Side-chain requirements for a minibinder against a GNAT family acetyltransferase

A protein surface made largely of loops rich in proline and glycine offers few long side chains to grip. A binder must work with small nonpolar rings and exposed backbone while accommodating the charges around them. This is the problem posed by a site on a GNAT family N-acetyltransferase from Actinomycetes, where such loops lie beside helices bearing glutamates and aromatic residues.

The target sequence is: MDLVVRAAREAELERIGELTAEVYESENLAGPEYVQVLRDARSRWESPGTTLLVAFDDGAEEPEDLLGTVVFAGPGSPWRDLATGDEVEFRMLATADPARGRGVGESLVRACIDRAKRAGATRLVLSTGPQHLAAHRLYDRLGFTRVPERDWRPRSDLDLVLRAYALEL

The starting design, an 82-residue minibinder, is: MEDFLKDVKNFDEFLEELRRRLEEALEEGASLEKVQILYMKYYRQYRKEKGLEGFDIELHRKFMEFLREFFKEKGFSPEEVR

Backbone model:
């Protein structure tokens, strides 16, 4: 099985939003209002500095075949929550249940690393929930390091502190 | 911190002032990259100055709409600013 990672096409936006919302909702990572933000992939796609990346099996072209997605928030992206200065960020990594264990998440993150290097960024950053053990292992394996001083609370009314990671480029 | 951030009373006034500053930068020949650096810098300063450290859905929505309309009005395609 060969994976293809590329920028999203407009026809795929609805499915991208659905997948992202489903993953975050099923994992209790977002409340109802934020789930609607996640579902609205078009607003991200239309945002400056922002690229939606998608993963498919080679030759698969129907939106329903989407294996995973991630948001690359480059220079000028209003979706940069953690990144500052010359940093860039990725967010909203989501993998479809049937595609788990196939390296989809790794392929998407490696594509973000490649884009960050091409953008001339000094670091690629992300934040993730402490309970996402597979994600933490992935980031460790790919050379990301913890930056505890940048951990942050995305909402004041949730008992959730996101753990920050950085990759020097 | 920029002086105008102290004078704006709300986010709508911030966006009005931001627009003027971005237009000034473009008139002076600023690259698209510089414009993007400026609006992100000012948006973050506004949030910090007003104590808005968490993600504010309504503020973010307004900012995205502003950016979309601003670039459209200045003749940039979505692909050019992506």
């Amino acid at each position: 099985m060969d994976l293809v990672v590329r920028a999203a096409r407009e026809a795929e936006l609805e499915r991208i939003g659905e997948l992202t919302a489903e993953v975050y909702e099923s994992e209790n990572l977002a409340g109802p209002e934020y789930v609607q933000v996640l579902r609205d992939a078009r607003s991200r796609w239309e945002s400056p500095g922002t690229t939606l990346l998608v993963a498919f099996d080679d030759g698969a072209e129907e939106p329903e075949d989407l294996l995973g997605t991630v948001v690359f928030a480059g220079p000028g992206s209003p979706w940069r929550d953690l990144a500052t200065g010359d940093e860039v960020e990725f967010r909203m990594l989501a993998t479809a249940d049937p595609a788990r264990g196939r390296g989809v998440g790794e392929s998407l993150v490696r594509a973000c690393i490649d884009r960050a290097k091409r953008a001339g960024a000094t670091r690629l950053v992300l934040s993730t929930g402490p309970q996402h053990l597979a994600a933490h292992r992935l980031y460790d394996r790919l050379g990301f390091t913890r930056v505890p001083e940048r951990d942050w609370r995305p909402r004041s009314d949730l008992d959730l502190v996101l753990r920050a990671y950085a990759l020097e480029l | 911190m920029e002086d105008f951030l102290k004078d704006v009373k709300n986010f709508d006034e911030f966006l009005e002032e931001l627009r003027r500053r971005l237009e000034e930068a473009l008139e002076e020949g600023a690259s698209l990259e510089k414009v993007q650096i400026l609006y992100m810098k000012y948006y973050r300063q506004y949030r910090k100055e007003k104590g808005l450290e968490g993600f504010d859905i309504e503020l973010h929505r307004k900012f995205m709409e502003f950016l979309r309309e601003f670039f459209k009005e200045k003749g940039f395609s979505p692909e050019e600013v992506r």

The binder's third and fourth helices meet the target loop spanning P75 to D81, and the fourth also reaches target E33, V37, E46 and P48. All structures and binding effects described here are computed, and however plausible, none has been measured. Each round mutates the working design, meaning the best design so far, and is compared with it.

1. I57E and L67I alter the binder's fourth helix, where I57 rests against target E33 and V37, and L67 against target P48 and P78. The pair is predicted to bind worse and is dropped. No reliable bound structure emerges. Repulsion between the new glutamate and target E33 is a reasonable suspicion, although the two effects cannot be separated.

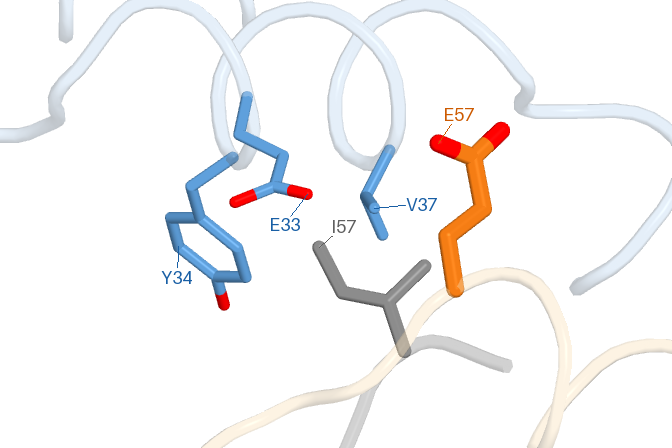
I57E near target E33, Y34 and V37, with the old side chain in gray, the new one in orange and target residues in blue. Throughout, dashed lines are the polar contacts of just the one model drawn; only those that persist from model to model count as bonds in the text.

2. M64G removes a fourth-helix side chain that lies against target P78 and W79. This is predicted to impair binding, so methionine stays. The variant cannot be placed confidently, but glycine probably leaves both rings less covered and may also loosen the helix.

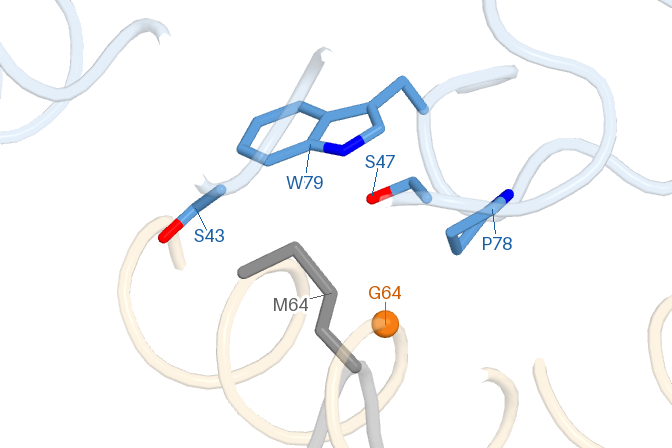
M64G with target S43, S47, P78 and W79.

3. H60F and M64K replace two residues that both touch target P78 and W79, with H60 also hydrogen bonding to the backbone of that proline. Predicted binding is worse, and neither mutation is kept. The bound arrangement is uncertain. Phenylalanine cannot make the hydrogen bond, and lysine brings charge to a nonpolar patch, so either could be responsible.

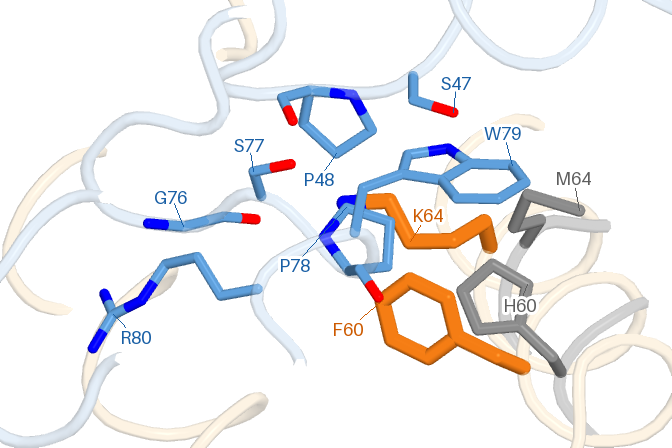
H60F and M64K, laid onto the earlier design's pose, near target S47, P48 and G76 through R80.

4. Y39L changes a third-helix tyrosine that leans on target G76 and hydrogen bonds to its backbone. The variant is predicted to bind worse and is set aside. It yields no dependable complex, but leucine is shorter and has no hydroxyl, so it presumably cannot reproduce this way of holding a glycine.

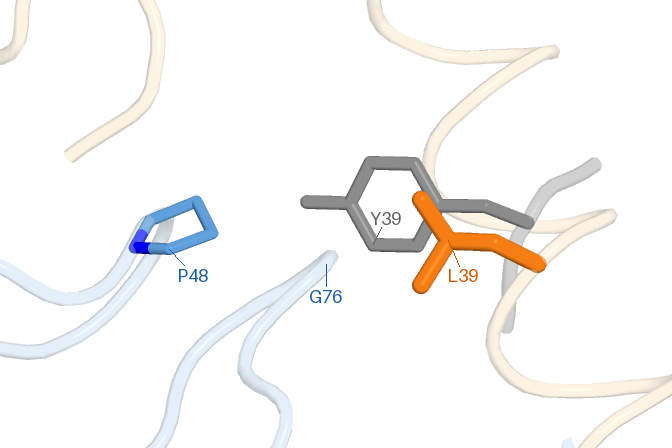
Y39L beside target P48 and G76.

5. Q36T shortens a third-helix residue in contact with target G76, while G54M adds a side chain to a binder loop that only grazes target R153 and P154. Together they are predicted to impair binding and are discarded. With the binder's placement unresolved, lost reach at position 36 and lost backbone freedom at position 54 both remain possible causes.

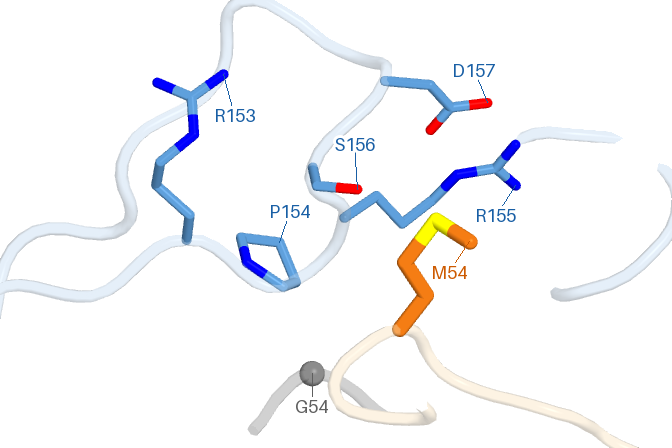
G54M alongside the target segment from R153 to D157.

6. R44I replaces a third-helix arginine that hydrogen bonds to the backbone of target R80 and A83, while sitting near the positive charge of R80. Predicted binding is essentially unchanged, and the working design keeps arginine. Isoleucine merely brushes target A83. Relief of charge repulsion may offset the lost hydrogen bonds, or the position may simply contribute little.

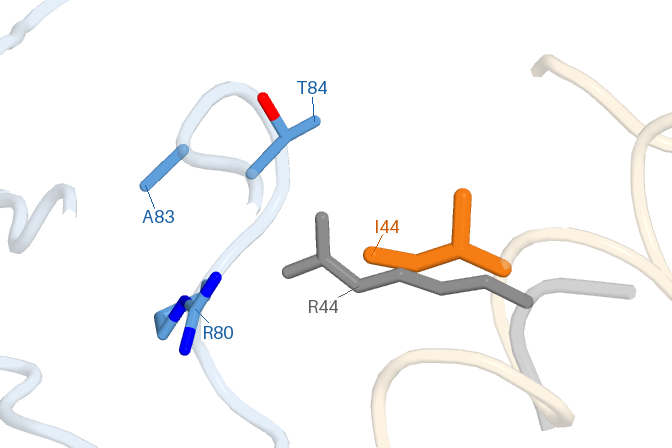
R44I with target R80, A83 and T84.

7. M40Y puts an aromatic ring in the third helix, where methionine lies along target G76, S77 and P78. The mutation is predicted to impair binding and is not retained. No trustworthy contacts are available, though a rigid, bulky ring may follow this loop less easily than a flexible chain does.

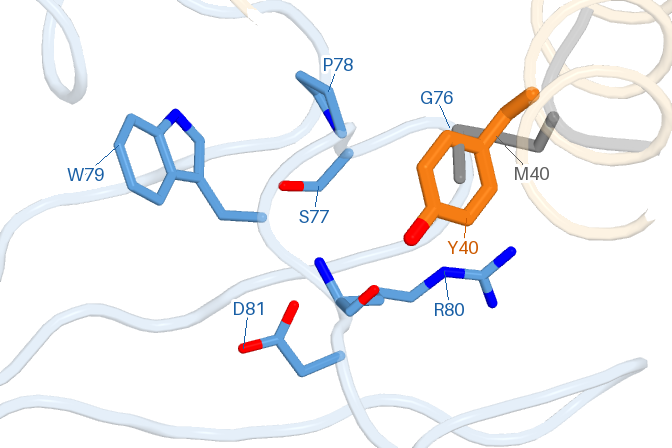
M40Y beside the target loop from G76 to D81.

8. F71S exchanges a fourth-helix phenylalanine resting on target P48 for a small polar residue. The resulting design is predicted to bind worse, so the starting sequence remains the working design. Its docking is uncertain, but aromatic faces pair well with proline rings, and serine probably forfeits that contact.

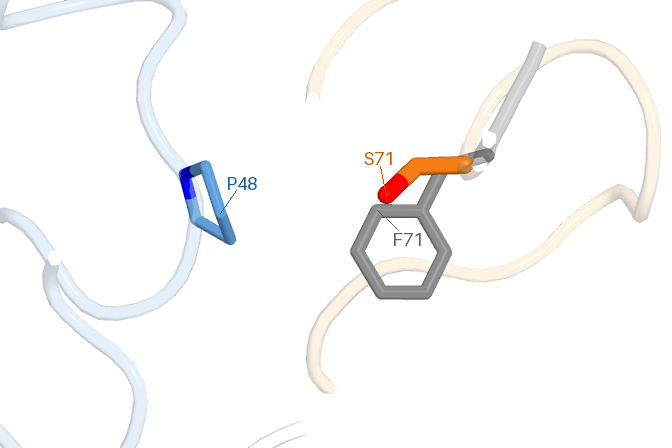
F71S, superimposed on the earlier design's pose, with target P48.

9. Q36K places a positive charge where the binder's glutamine touches target G76. It is predicted to improve binding and joins the working design. Lysine meets the same glycine, while binder R44 loses its hydrogen bond to target A83 and binder R68 loses its salt bridge with target E46. These contacts do not explain the gain. General attraction to an acidic target is one possibility.

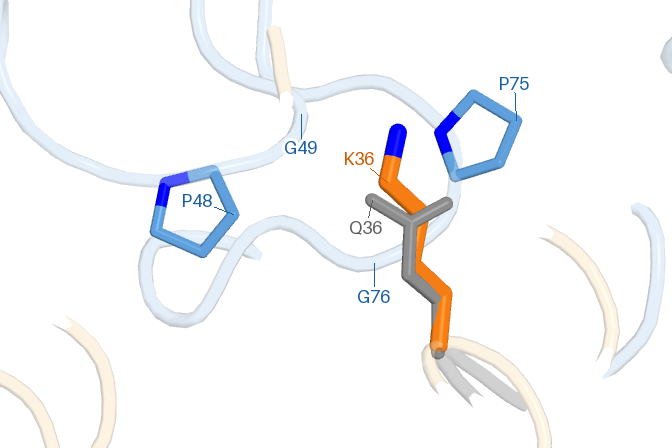
Q36K with target P48, G49, P75 and G76.

10. I57R introduces a long cationic side chain where isoleucine contacts target E33 and V37. This variant is predicted to bind far worse and is rejected. No credible complex is obtained. Although the nearby glutamate might seem to invite a salt bridge, the result suggests that compact nonpolar packing matters more here, in keeping with the earlier variant containing I57E.

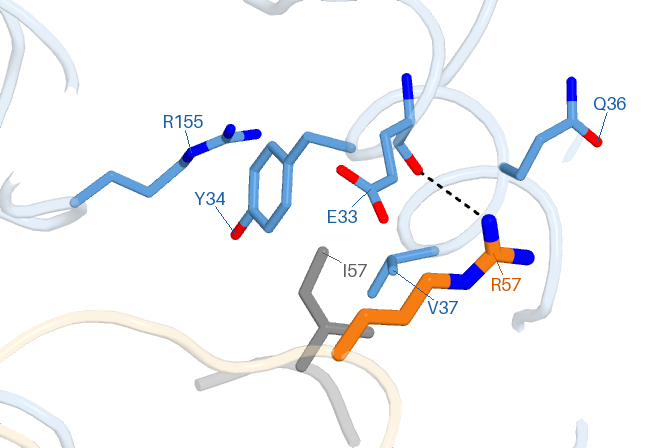
I57R among target E33, Y34, Q36, V37 and R155.

11. F55M alters a binder loop residue that touches target Y34 and W152 and shares a backbone hydrogen bond with target P154. It comes with M64S, at the contact with target P78 and W79. The combination is predicted to impair binding and is not carried forward. M55 preserves the old contacts and adds packing against target P154, whereas S64 leaves the two rings and hydrogen bonds to target S47. Binder H60 trades its bond to the target P78 backbone for one to D81, and binder R44 and R68 recover the interactions lost in round 9. The added polar contacts may fail to repay the lost nonpolar cover, though F55M could share the blame.

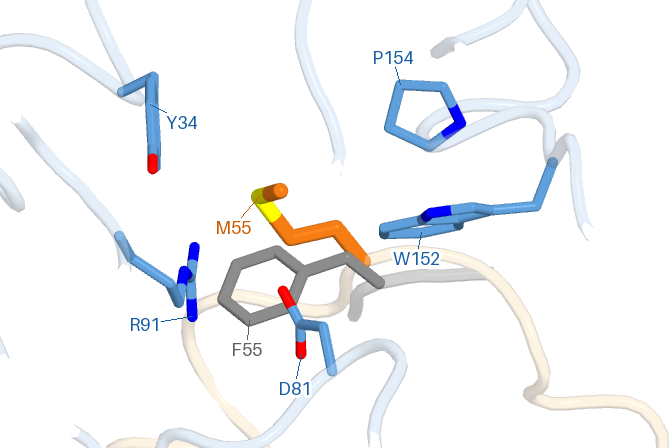
F55M with target Y34, D81, R91, W152 and P154.

12. G54S changes the loop glycine that skims target R153 and P154. R82L changes the binder's terminal residue, which touches target T50 and hydrogen bonds to the backbone of target W45 and, through its own backbone, G49. Binding is predicted to be far worse, and both are dropped. The complex is not modelled with confidence. Leucine lacks arginine's hydrogen bond donors, and serine may restrict the loop, but neither effect is isolated.

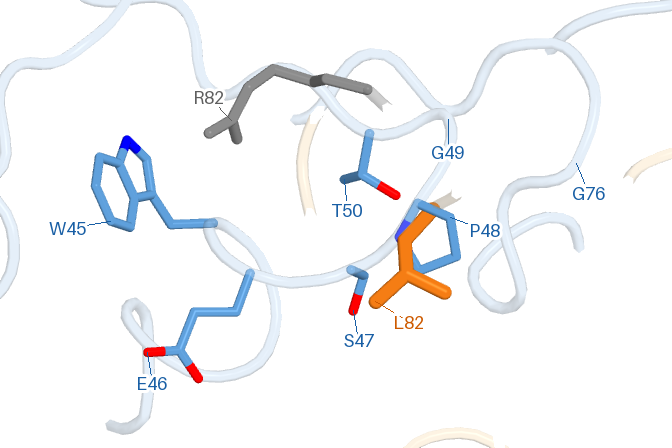
R82L, laid onto the earlier design's pose, with target W45 through T50 and G76.

13. I57K and L67H put polar side chains at the contacts with target E33 and V37 and with target P48 and P78, respectively. They are predicted to impair binding severely, leaving the working design as it was. Again the binder has no reliable placement. Every charged replacement of I57 has accompanied a loss, suggesting a nonpolar preference, although histidine may also sit poorly against the prolines.

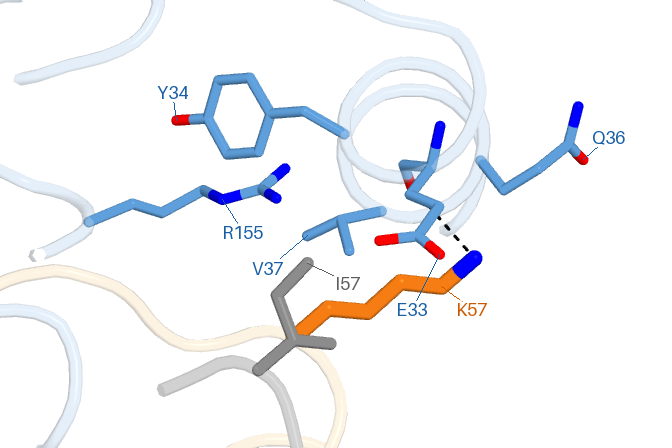
I57K near target E33, Y34, Q36, V37 and R155.

14. M64V substitutes a short, branched side chain for the methionine against target P78 and W79. The variant is predicted to bind far better and becomes the working design. Valine keeps both contacts. Binder R68 regains its salt bridge with target E46, binder R82 gains a hydrogen bond to the target T50 backbone, and binder M40 loses touch with target S77. A compact hydrophobe may let the helix settle more snugly while supplying nonpolar cover that glycine, serine and lysine provide poorly.

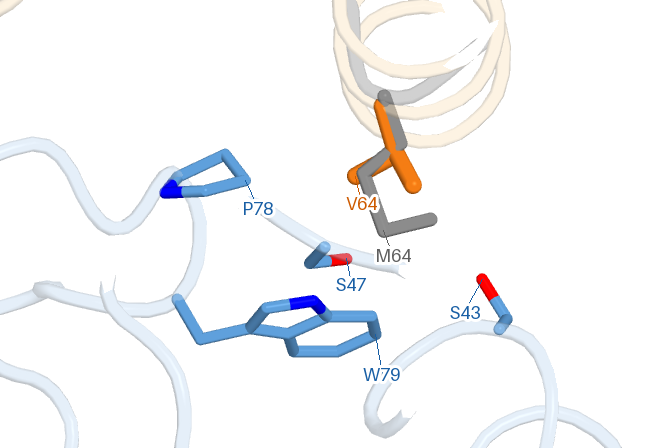
M64V with target S43, S47, P78 and W79.

15. F63W enlarges a fourth-helix ring that touches target P78. V81T adds a hydroxyl to a loop residue that contacts target P48 and pairs backbone to backbone with target G49. The two are predicted to improve binding, and both are kept. Each retains its predecessor's contacts, while binder F55 gains packing against target P154 and binder R68 against target S43. A subtle adjustment of fit seems likely, but neither mutation can be credited alone.

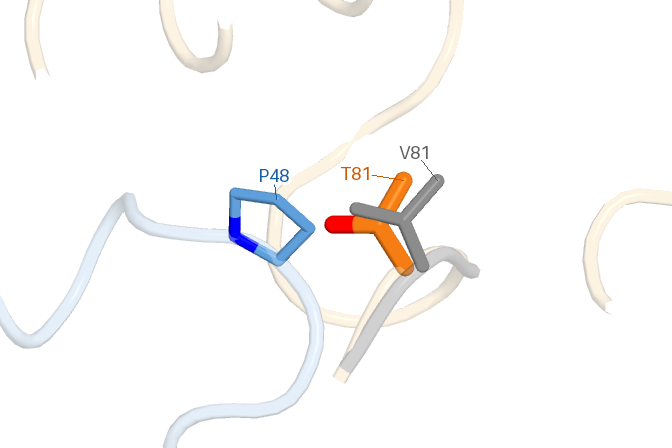
V81T beside target P48.

The best design overall carries Q36K, F63W, M64V and V81T. It is predicted to bind far better than the starting design, and its interface is modelled with confidence.

Its sequence is: MEDFLKDVKNFDEFLEELRRRLEEALEEGASLEKVKILYMKYYRQYRKEKGLEGFDIELHRKWVEFLREFFKEKGFSPEETR

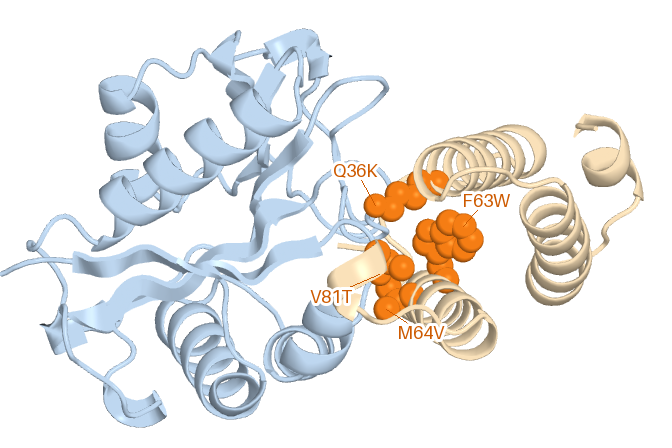
The whole final complex, with the target in pale blue, the binder in pale orange and side chains that differ from the start as orange spheres.

The predictions favor a binder that covers the target's exposed P48, P78 and W79 rings with well-fitted nonpolar side chains. The clearest case is a compact hydrophobe at binder position 64, accompanied by leucine at 67 and aromatics at 63 and 71. Binder F55 and I57 extend this packing to the region around target Y34. Near target G76, the preferred binder residues are lysine at 36, a hydrogen-bonding tyrosine at 39 and a flexible methionine at 40.

The modelled polar contacts go mostly to target backbone, through binder Y39, H60, T81 and R82, although only Y39 among these was mutated alone. The salt bridge from binder R68 to target E46 does not consistently track predicted improvement, and binder R44 appears replaceable. The predictions argue against charge at binder position 57, glycine or polar residues at 64, serine at 71, leucine at 39 and tyrosine at 40. More tentatively, since the evidence comes only from paired mutations, they favor leaving binder G54, H60 and R82 in place.